Biochemist: Our starting design is an 80-residue minibinder against a DUF465 domain-containing protein from Pseudomonadota.

Target: MFPEYRDLISKLKVEDAHFARLFERHNELDQKIKNQEANIELATHEEIENLKKEKLHIKDELYAILKQKA

Starting binder: SMEDKATRLVDELVEVILERLGPGSEELADEFEAFLWIRIFDYGFEPEDIARAVRETAEDRGLEKLEEEFLRVFRRIMSQ

This is the structural model for those sequences.
Amino acid sequence: MFPEYRDLISKLKVEDAHFARLFERHNELDQKIKNQEANIELATHEEIENLKKEKLHIKDELYAILKQKA
Amino acid sequence: SMEDKATRLVDELVEVILERLGPGSEELADEFEAFLWIRIFDYGFEPEDIARAVRETAEDRGLEKLEEEFLRVFRRIMSQ
Repeated sequence: MFPEYRDLISKLKVEDAHFARLFERHNELDQKIKNQEANIELATHEEIENLKKEKLHIKDELYAILKQKA
Repeated sequence: SMEDKATRLVDELVEVILERLGPGSEELADEFEAFLWIRIFDYGFEPEDIARAVRETAEDRGLEKLEEEFLRVFRRIMSQ
């Protein structure tokens, strides 16, 4: 296994604005879903599921970047 | 440091995957390592954050059968 994922992620979060923005967006979605599931913020089941799908897509996109740069 | 403990944990969990699943599991172990690090950097380096990352990555990668062993390794490393 060639990639040093810890080091690569640390580097990209500082040096790649797109990579960093993906992490920021994931954090925003995570908090929003938590609030909606706890009934602190109103949302339909469909709205919550769409946010969960977006969260998963962000992780897949981060992984694709890591494999490309590795 | 907690970052050093996290590195040891990730390395040991990869070894667990390779040992328990045997030949042919190298790609799954690589995917697990990558997604686990993504979650650790996303959630944070506190033990609660790392434990969450381990559980979620195991479930996401279809490694639920190993989750209990993963968490035993986690607890051992955090106690050091």

How does it sit?

Structural biologist: All structures and effects here are computed predictions, so real binding may differ. The binder's second helix makes most of the contact. Its Ala34 lies against target Tyr5 and Tyr63, Ile38 against target Phe23, Leu62 and Leu66, and Phe41 against target Arg6, Ile9, Ser10 and Phe23. The first and third helices add polar contacts.

Each mutant is compared with the parent sequence, meaning the best design so far. Residues belong to the binder unless I assign them to the target.

Biochemist: What do Glu31Val and Asp42Leu do?

Structural biologist: The modelled interface deteriorates sharply. In the parent sequence, Glu31 rests on target Tyr63, while Asp42 touches target Phe23 and hydrogen-bonds to target His26. Leucine's side chain cannot make that bond, but the mutant has no reliable placement, so I cannot apportion blame.

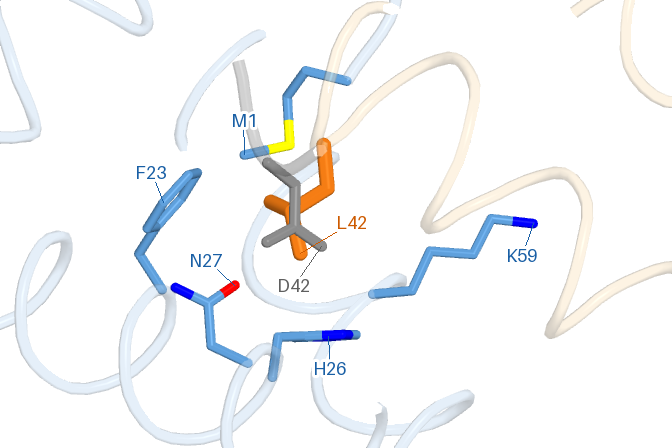
Asp42Leu near target Phe23, His26 and Asn27, with the old side chain gray, the new one orange and target residues blue. Dashes in these pictures mark polar contacts in a single prediction; a bond that most other predictions lack is treated as absent in the text.

Biochemist: And Glu31Phe alone?

Structural biologist: Predicted affinity is far lower, and how the chains meet becomes uncertain. A ring might seem a natural partner for target Tyr63, but the site may prefer glutamate's flexible stem and charged tip.

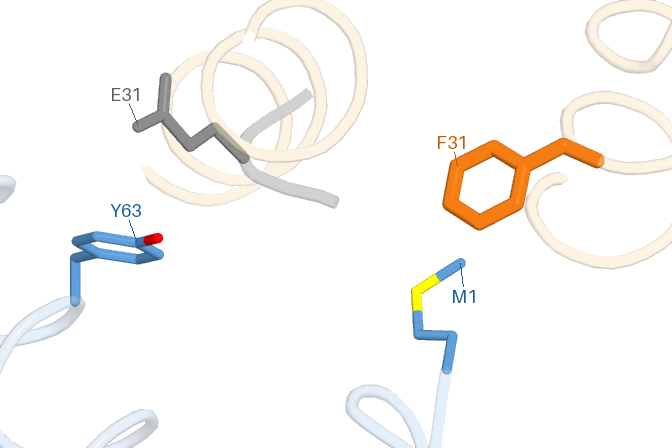
Glu31Phe laid onto the parent's pose, beside target Met1 and Tyr63.

Biochemist: What about Asp30Phe with Arg52Ala?

Structural biologist: The pair is expected to reduce affinity greatly. Binder Asp30 hydrogen-bonds to target Tyr5 and forms a salt bridge with target Lys67, while Arg52, on the third helix, pairs with target Asp30. Neither replacement can supply these interactions, which may explain why no convincing complex emerges.

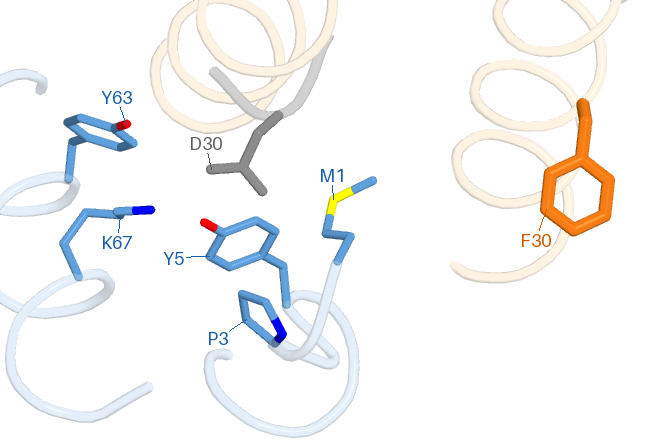
Asp30Phe superimposed on the parent's pose, near target Tyr5, Tyr63 and Lys67.

Biochemist: How does Asp30Met with Ile38Val fare?

Structural biologist: Predicted affinity is much lower, with no dependable arrangement to inspect. Methionine lacks the charge that pairs with target Lys67, and valine offers less bulk to the hydrophobic patch around target Leu62. Either change could matter.

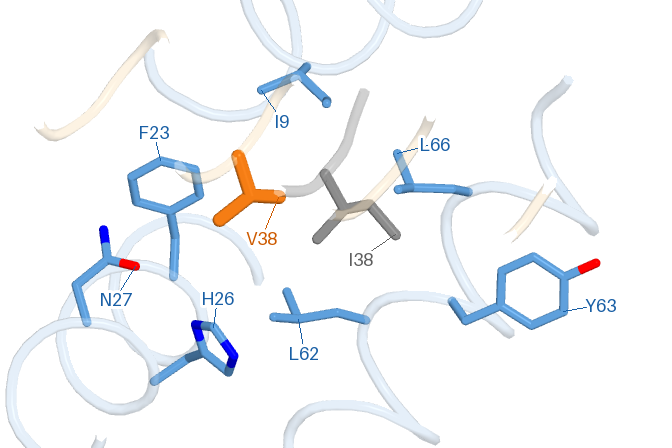
Ile38Val among target Phe23, Leu62 and Leu66.

Biochemist: And Asp30Phe combined with Phe41Trp?

Structural biologist: The modelled interface deteriorates severely. The carboxylate at position 30 goes again, and tryptophan may be too large where Phe41 meets target Ile9 and Phe23. That is only inference, because the mutant's position is unresolved.

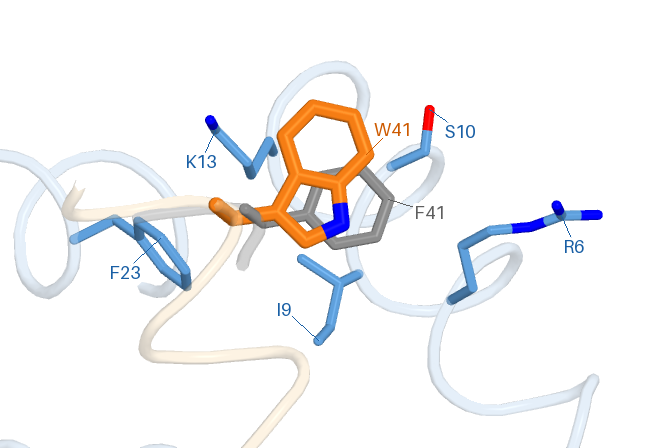
Phe41Trp with target Arg6, Ile9, Ser10 and Phe23.

Biochemist: What happens with Glu33Ser?

Structural biologist: The modelled interface improves. Glu33 lies against target Met1 and Tyr5, whereas serine only grazes that tyrosine. On the first helix, Asp4 gains a salt bridge to target Arg6 and Val14 meets target Phe2, although Asp11 approaches the like-charged target Glu4. Perhaps the smaller side chain lets the target's amino-terminal segment settle against the binder. Ser33 joins the parent sequence.

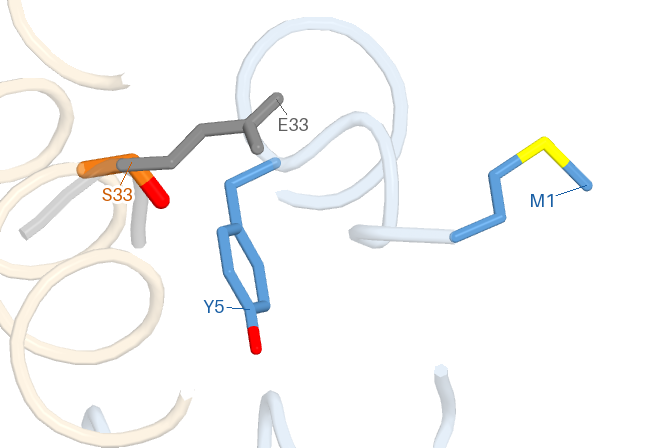
Glu33Ser beside target Met1 and Tyr5.

Biochemist: What about Thr7Tyr and Trp37Ile?

Structural biologist: They are expected to reduce affinity substantially, and the binder can no longer be placed with confidence. Thr7 hydrogen-bonds to target Arg6, and Trp37 lies against target Tyr5 and Arg6. Enlarging one neighbour of that arginine while removing the other's aromatic face may disrupt its fit.

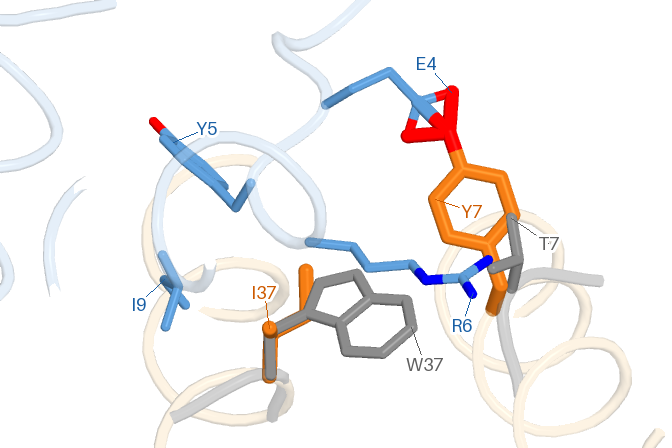
Trp37Ile and Thr7Tyr around target Tyr5, Arg6 and Ile9.

Biochemist: And Phe35Tyr with Arg39Asn?

Structural biologist: Predicted affinity is far higher. Tyr35 keeps the ring's contacts with target Lys59 and Tyr63 and adds a hydrogen bond to target Asp60. Arg39 holds a positive charge beside target Lys59, whereas neutral asparagine hydrogen-bonds to it, presumably relieving repulsion.

Elsewhere, Tyr43 hydrogen-bonds to target Lys55 and Glu56 pairs with target Lys55 and Lys59, though Asp4 loses its salt bridge. Both mutations are carried forward, and their shares of the gain are unknown.

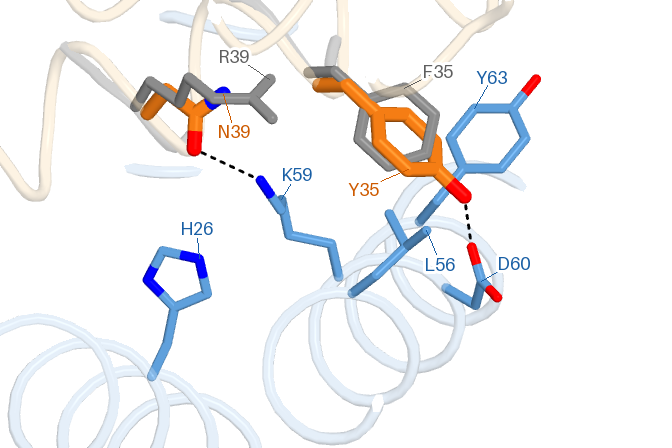
Phe35Tyr and Arg39Asn with target Lys59, Asp60 and Tyr63.

Biochemist: What do Trp37Phe and Asp42Ala do?

Structural biologist: Together they are expected to enhance affinity. Phenylalanine preserves tryptophan's contacts with target Tyr5 and Arg6. In this parent sequence, Asp42 hydrogen-bonds to target His26 and Asn27 but sits near the negative target Asp30. Alanine removes that charge, touches target Phe23 and has a backbone hydrogen bond with target Asn27.

Ile38 also reaches target Tyr63, and Asp4 regains its salt bridge to target Arg6 as Glu3 trades its own for a backbone hydrogen bond. Reduced repulsion may contribute, but neither mutation is isolated. Both enter the parent sequence.

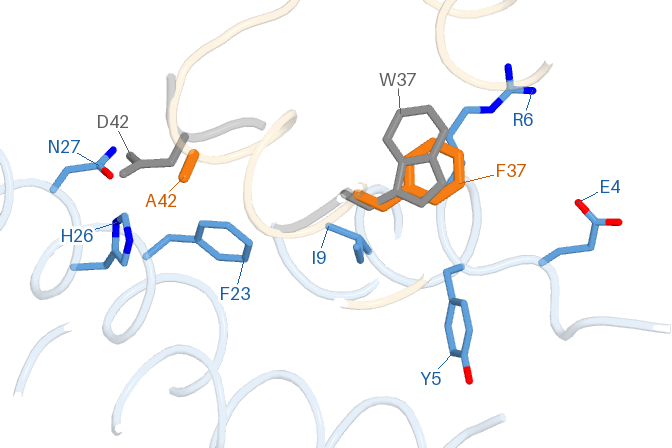
Asp42Ala and Trp37Phe with target Tyr5, Arg6, Phe23 and Asn27.

Biochemist: How about Glu3Tyr with Ala42His?

Structural biologist: The modelled interface deteriorates. Histidine hydrogen-bonds to target His26 and Asn27, yet Ile38 loses contact with target Phe23. Tyr3 merely brushes target Arg6, without the backbone bond, and Asp4's salt bridge disappears. The new hydrogen bonds apparently do not repay those losses.

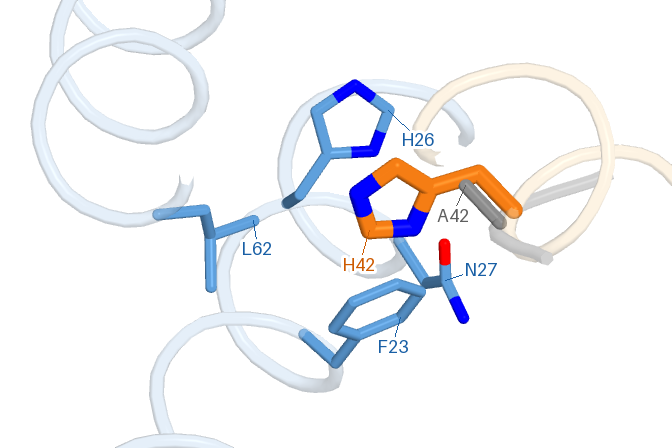
Ala42His near target Phe23, His26 and Asn27.

Biochemist: And Asp30Glu with Asp60Glu, both on the binder?

Structural biologist: Predicted affinity is about the same. Glu30 keeps the hydrogen bond to target Tyr5 and exchanges the salt bridge with target Lys67 for a hydrogen bond to target Tyr63. Glu60, on the third helix, still touches target Leu56 and pairs with target Lys59. The longer acids seem tolerated, but the parent sequence stays.

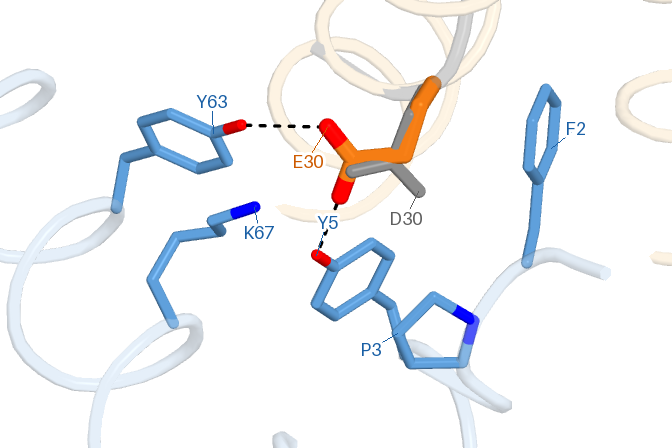
Asp30Glu with target Phe2, Tyr5, Tyr63 and Lys67.

Biochemist: What about Phe37Trp with Arg52Lys?

Structural biologist: The modelled interface is essentially as good as before, and neither mutation is kept. Either ring lies against target Tyr5 and Arg6, and lysine preserves the salt bridge with target Asp30. Tyr43 gains a hydrogen bond to that aspartate, while Glu3 and Asp4 lose their bonds to target Arg6. This hints that Ala42 matters more than Phe37 in their joint gain, though the lysine clouds the comparison.

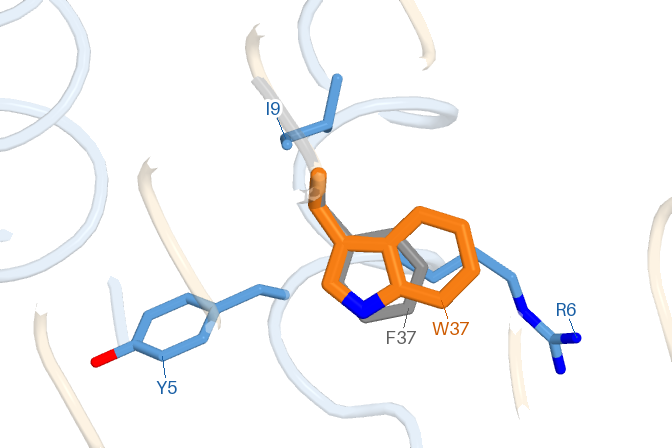
Phe37Trp beside target Tyr5, Arg6 and Ile9.

Biochemist: How does Asp30Glu with Ala34Arg fare?

Structural biologist: Predicted affinity is much lower. Arginine retains alanine's contacts with target Tyr5 and Tyr63 and even hydrogen-bonds to the former. Glu30, however, touches only target Phe2, leaving that position without its polar bonds. Since an earlier mutant tolerates Glu30, I suspect the bulky arginine, alone or in combination.

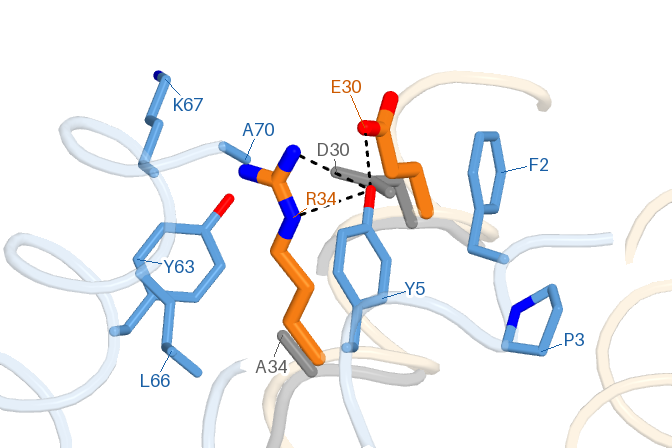
Ala34Arg and Asp30Glu among target Phe2, Tyr5, Tyr63 and Lys67.

Biochemist: And Ala34Asp by itself?

Structural biologist: It is expected to reduce affinity sharply. Aspartate touches the same two target tyrosines, but binder Asp30 loses its hydrogen bond to target Tyr5, and Glu3 and Asp4 lose their bonds to target Arg6. Tucking a charge against aromatic rings, near another acid, is probably costly where a methyl group fits easily.

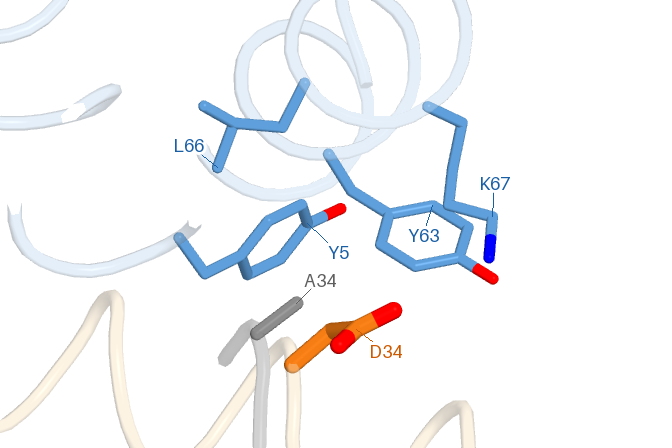
Ala34Asp with target Tyr5, Tyr63, Leu66 and Lys67.

Biochemist: What happens with Ala29Gly and Glu31Met?

Structural biologist: The modelled interface deteriorates greatly, leaving no trustworthy geometry. Glycine removes the methyl group of Ala29, which contacts target Phe2, and may loosen the helix. Methionine takes away the charge beside target Tyr63. Valine, phenylalanine and methionine at position 31 all accompany large losses, although only phenylalanine appears alone.

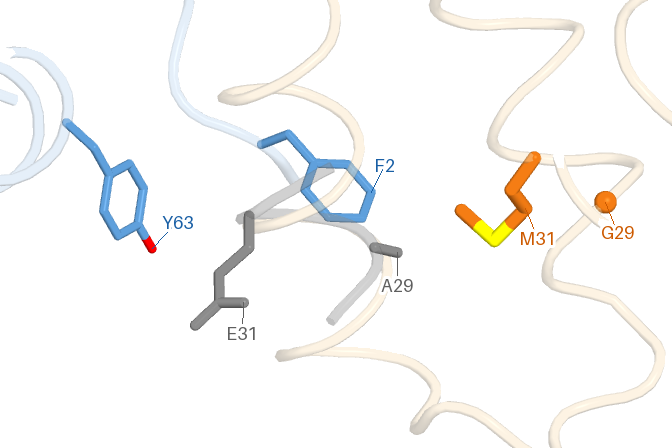
Glu31Met and Ala29Gly laid onto the parent's pose, beside target Phe2 and Tyr63.

Biochemist: And Asp30Val with Asn39Glu?

Structural biologist: Predicted affinity is lower. Valine still touches target Phe2 and Tyr5 but gives up the hydrogen bond to that tyrosine and the salt bridge to target Lys67. Glu39 replaces asparagine's hydrogen bond with a salt bridge to target Lys59, while Glu56 loses its own. The lysine may simply be changing partners, for little net benefit.

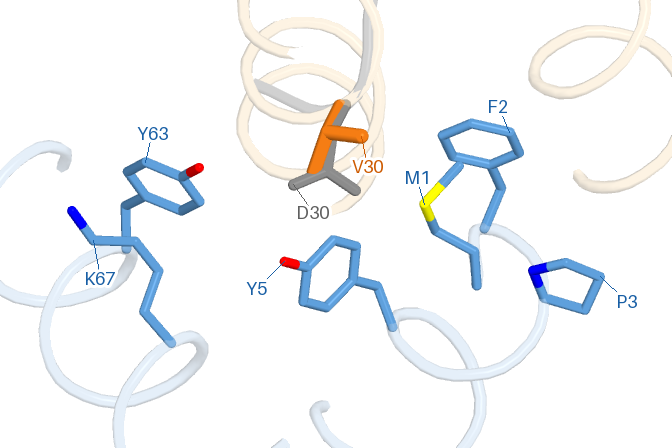
Asp30Val near target Phe2, Tyr5 and Lys67.

Biochemist: Which design comes out best overall?

Structural biologist: The one carrying Glu33Ser, Phe35Tyr, Trp37Phe, Arg39Asn and Asp42Ala. Its predicted affinity is far higher than the starting design's, and its interface is modelled with confidence.

Final binder: SMEDKATRLVDELVEVILERLGPGSEELADEFSAYLFINIFAYGFEPEDIARAVRETAEDRGLEKLEEEFLRVFRRIMSQ

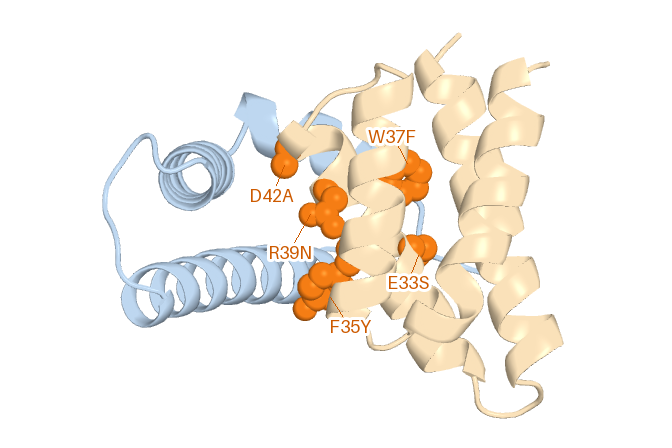
The whole final complex, with the target pale blue, the binder pale orange and side chains that differ from the start as orange spheres.

Biochemist: So what does this target want from a binder?

Structural biologist: The predictions favor a helix with a nonpolar centre: small Ala34 against the target's two tyrosines, an aromatic ring at 37, and Ile38 and Phe41 around target Phe23. They favor serine over glutamate at 33 and, judging from paired mutations, alanine at 42, with Tyr35 and Asn39 hydrogen-bonding to target Asp60 and Lys59.

Around that centre, the favored designs keep an acid at binder position 30, glutamate at 31, polar partners for target Arg6, acids facing target Lys55 and Lys59, and a positive residue at 52 facing target Asp30. The predictions argue most directly against charge at 34 and a hydrophobic replacement at 31. More tentatively, they discourage hydrophobic residues at 30, resizing 38 or 41, and placing like charges at 39 and 42 beside target Lys59 and Asp30.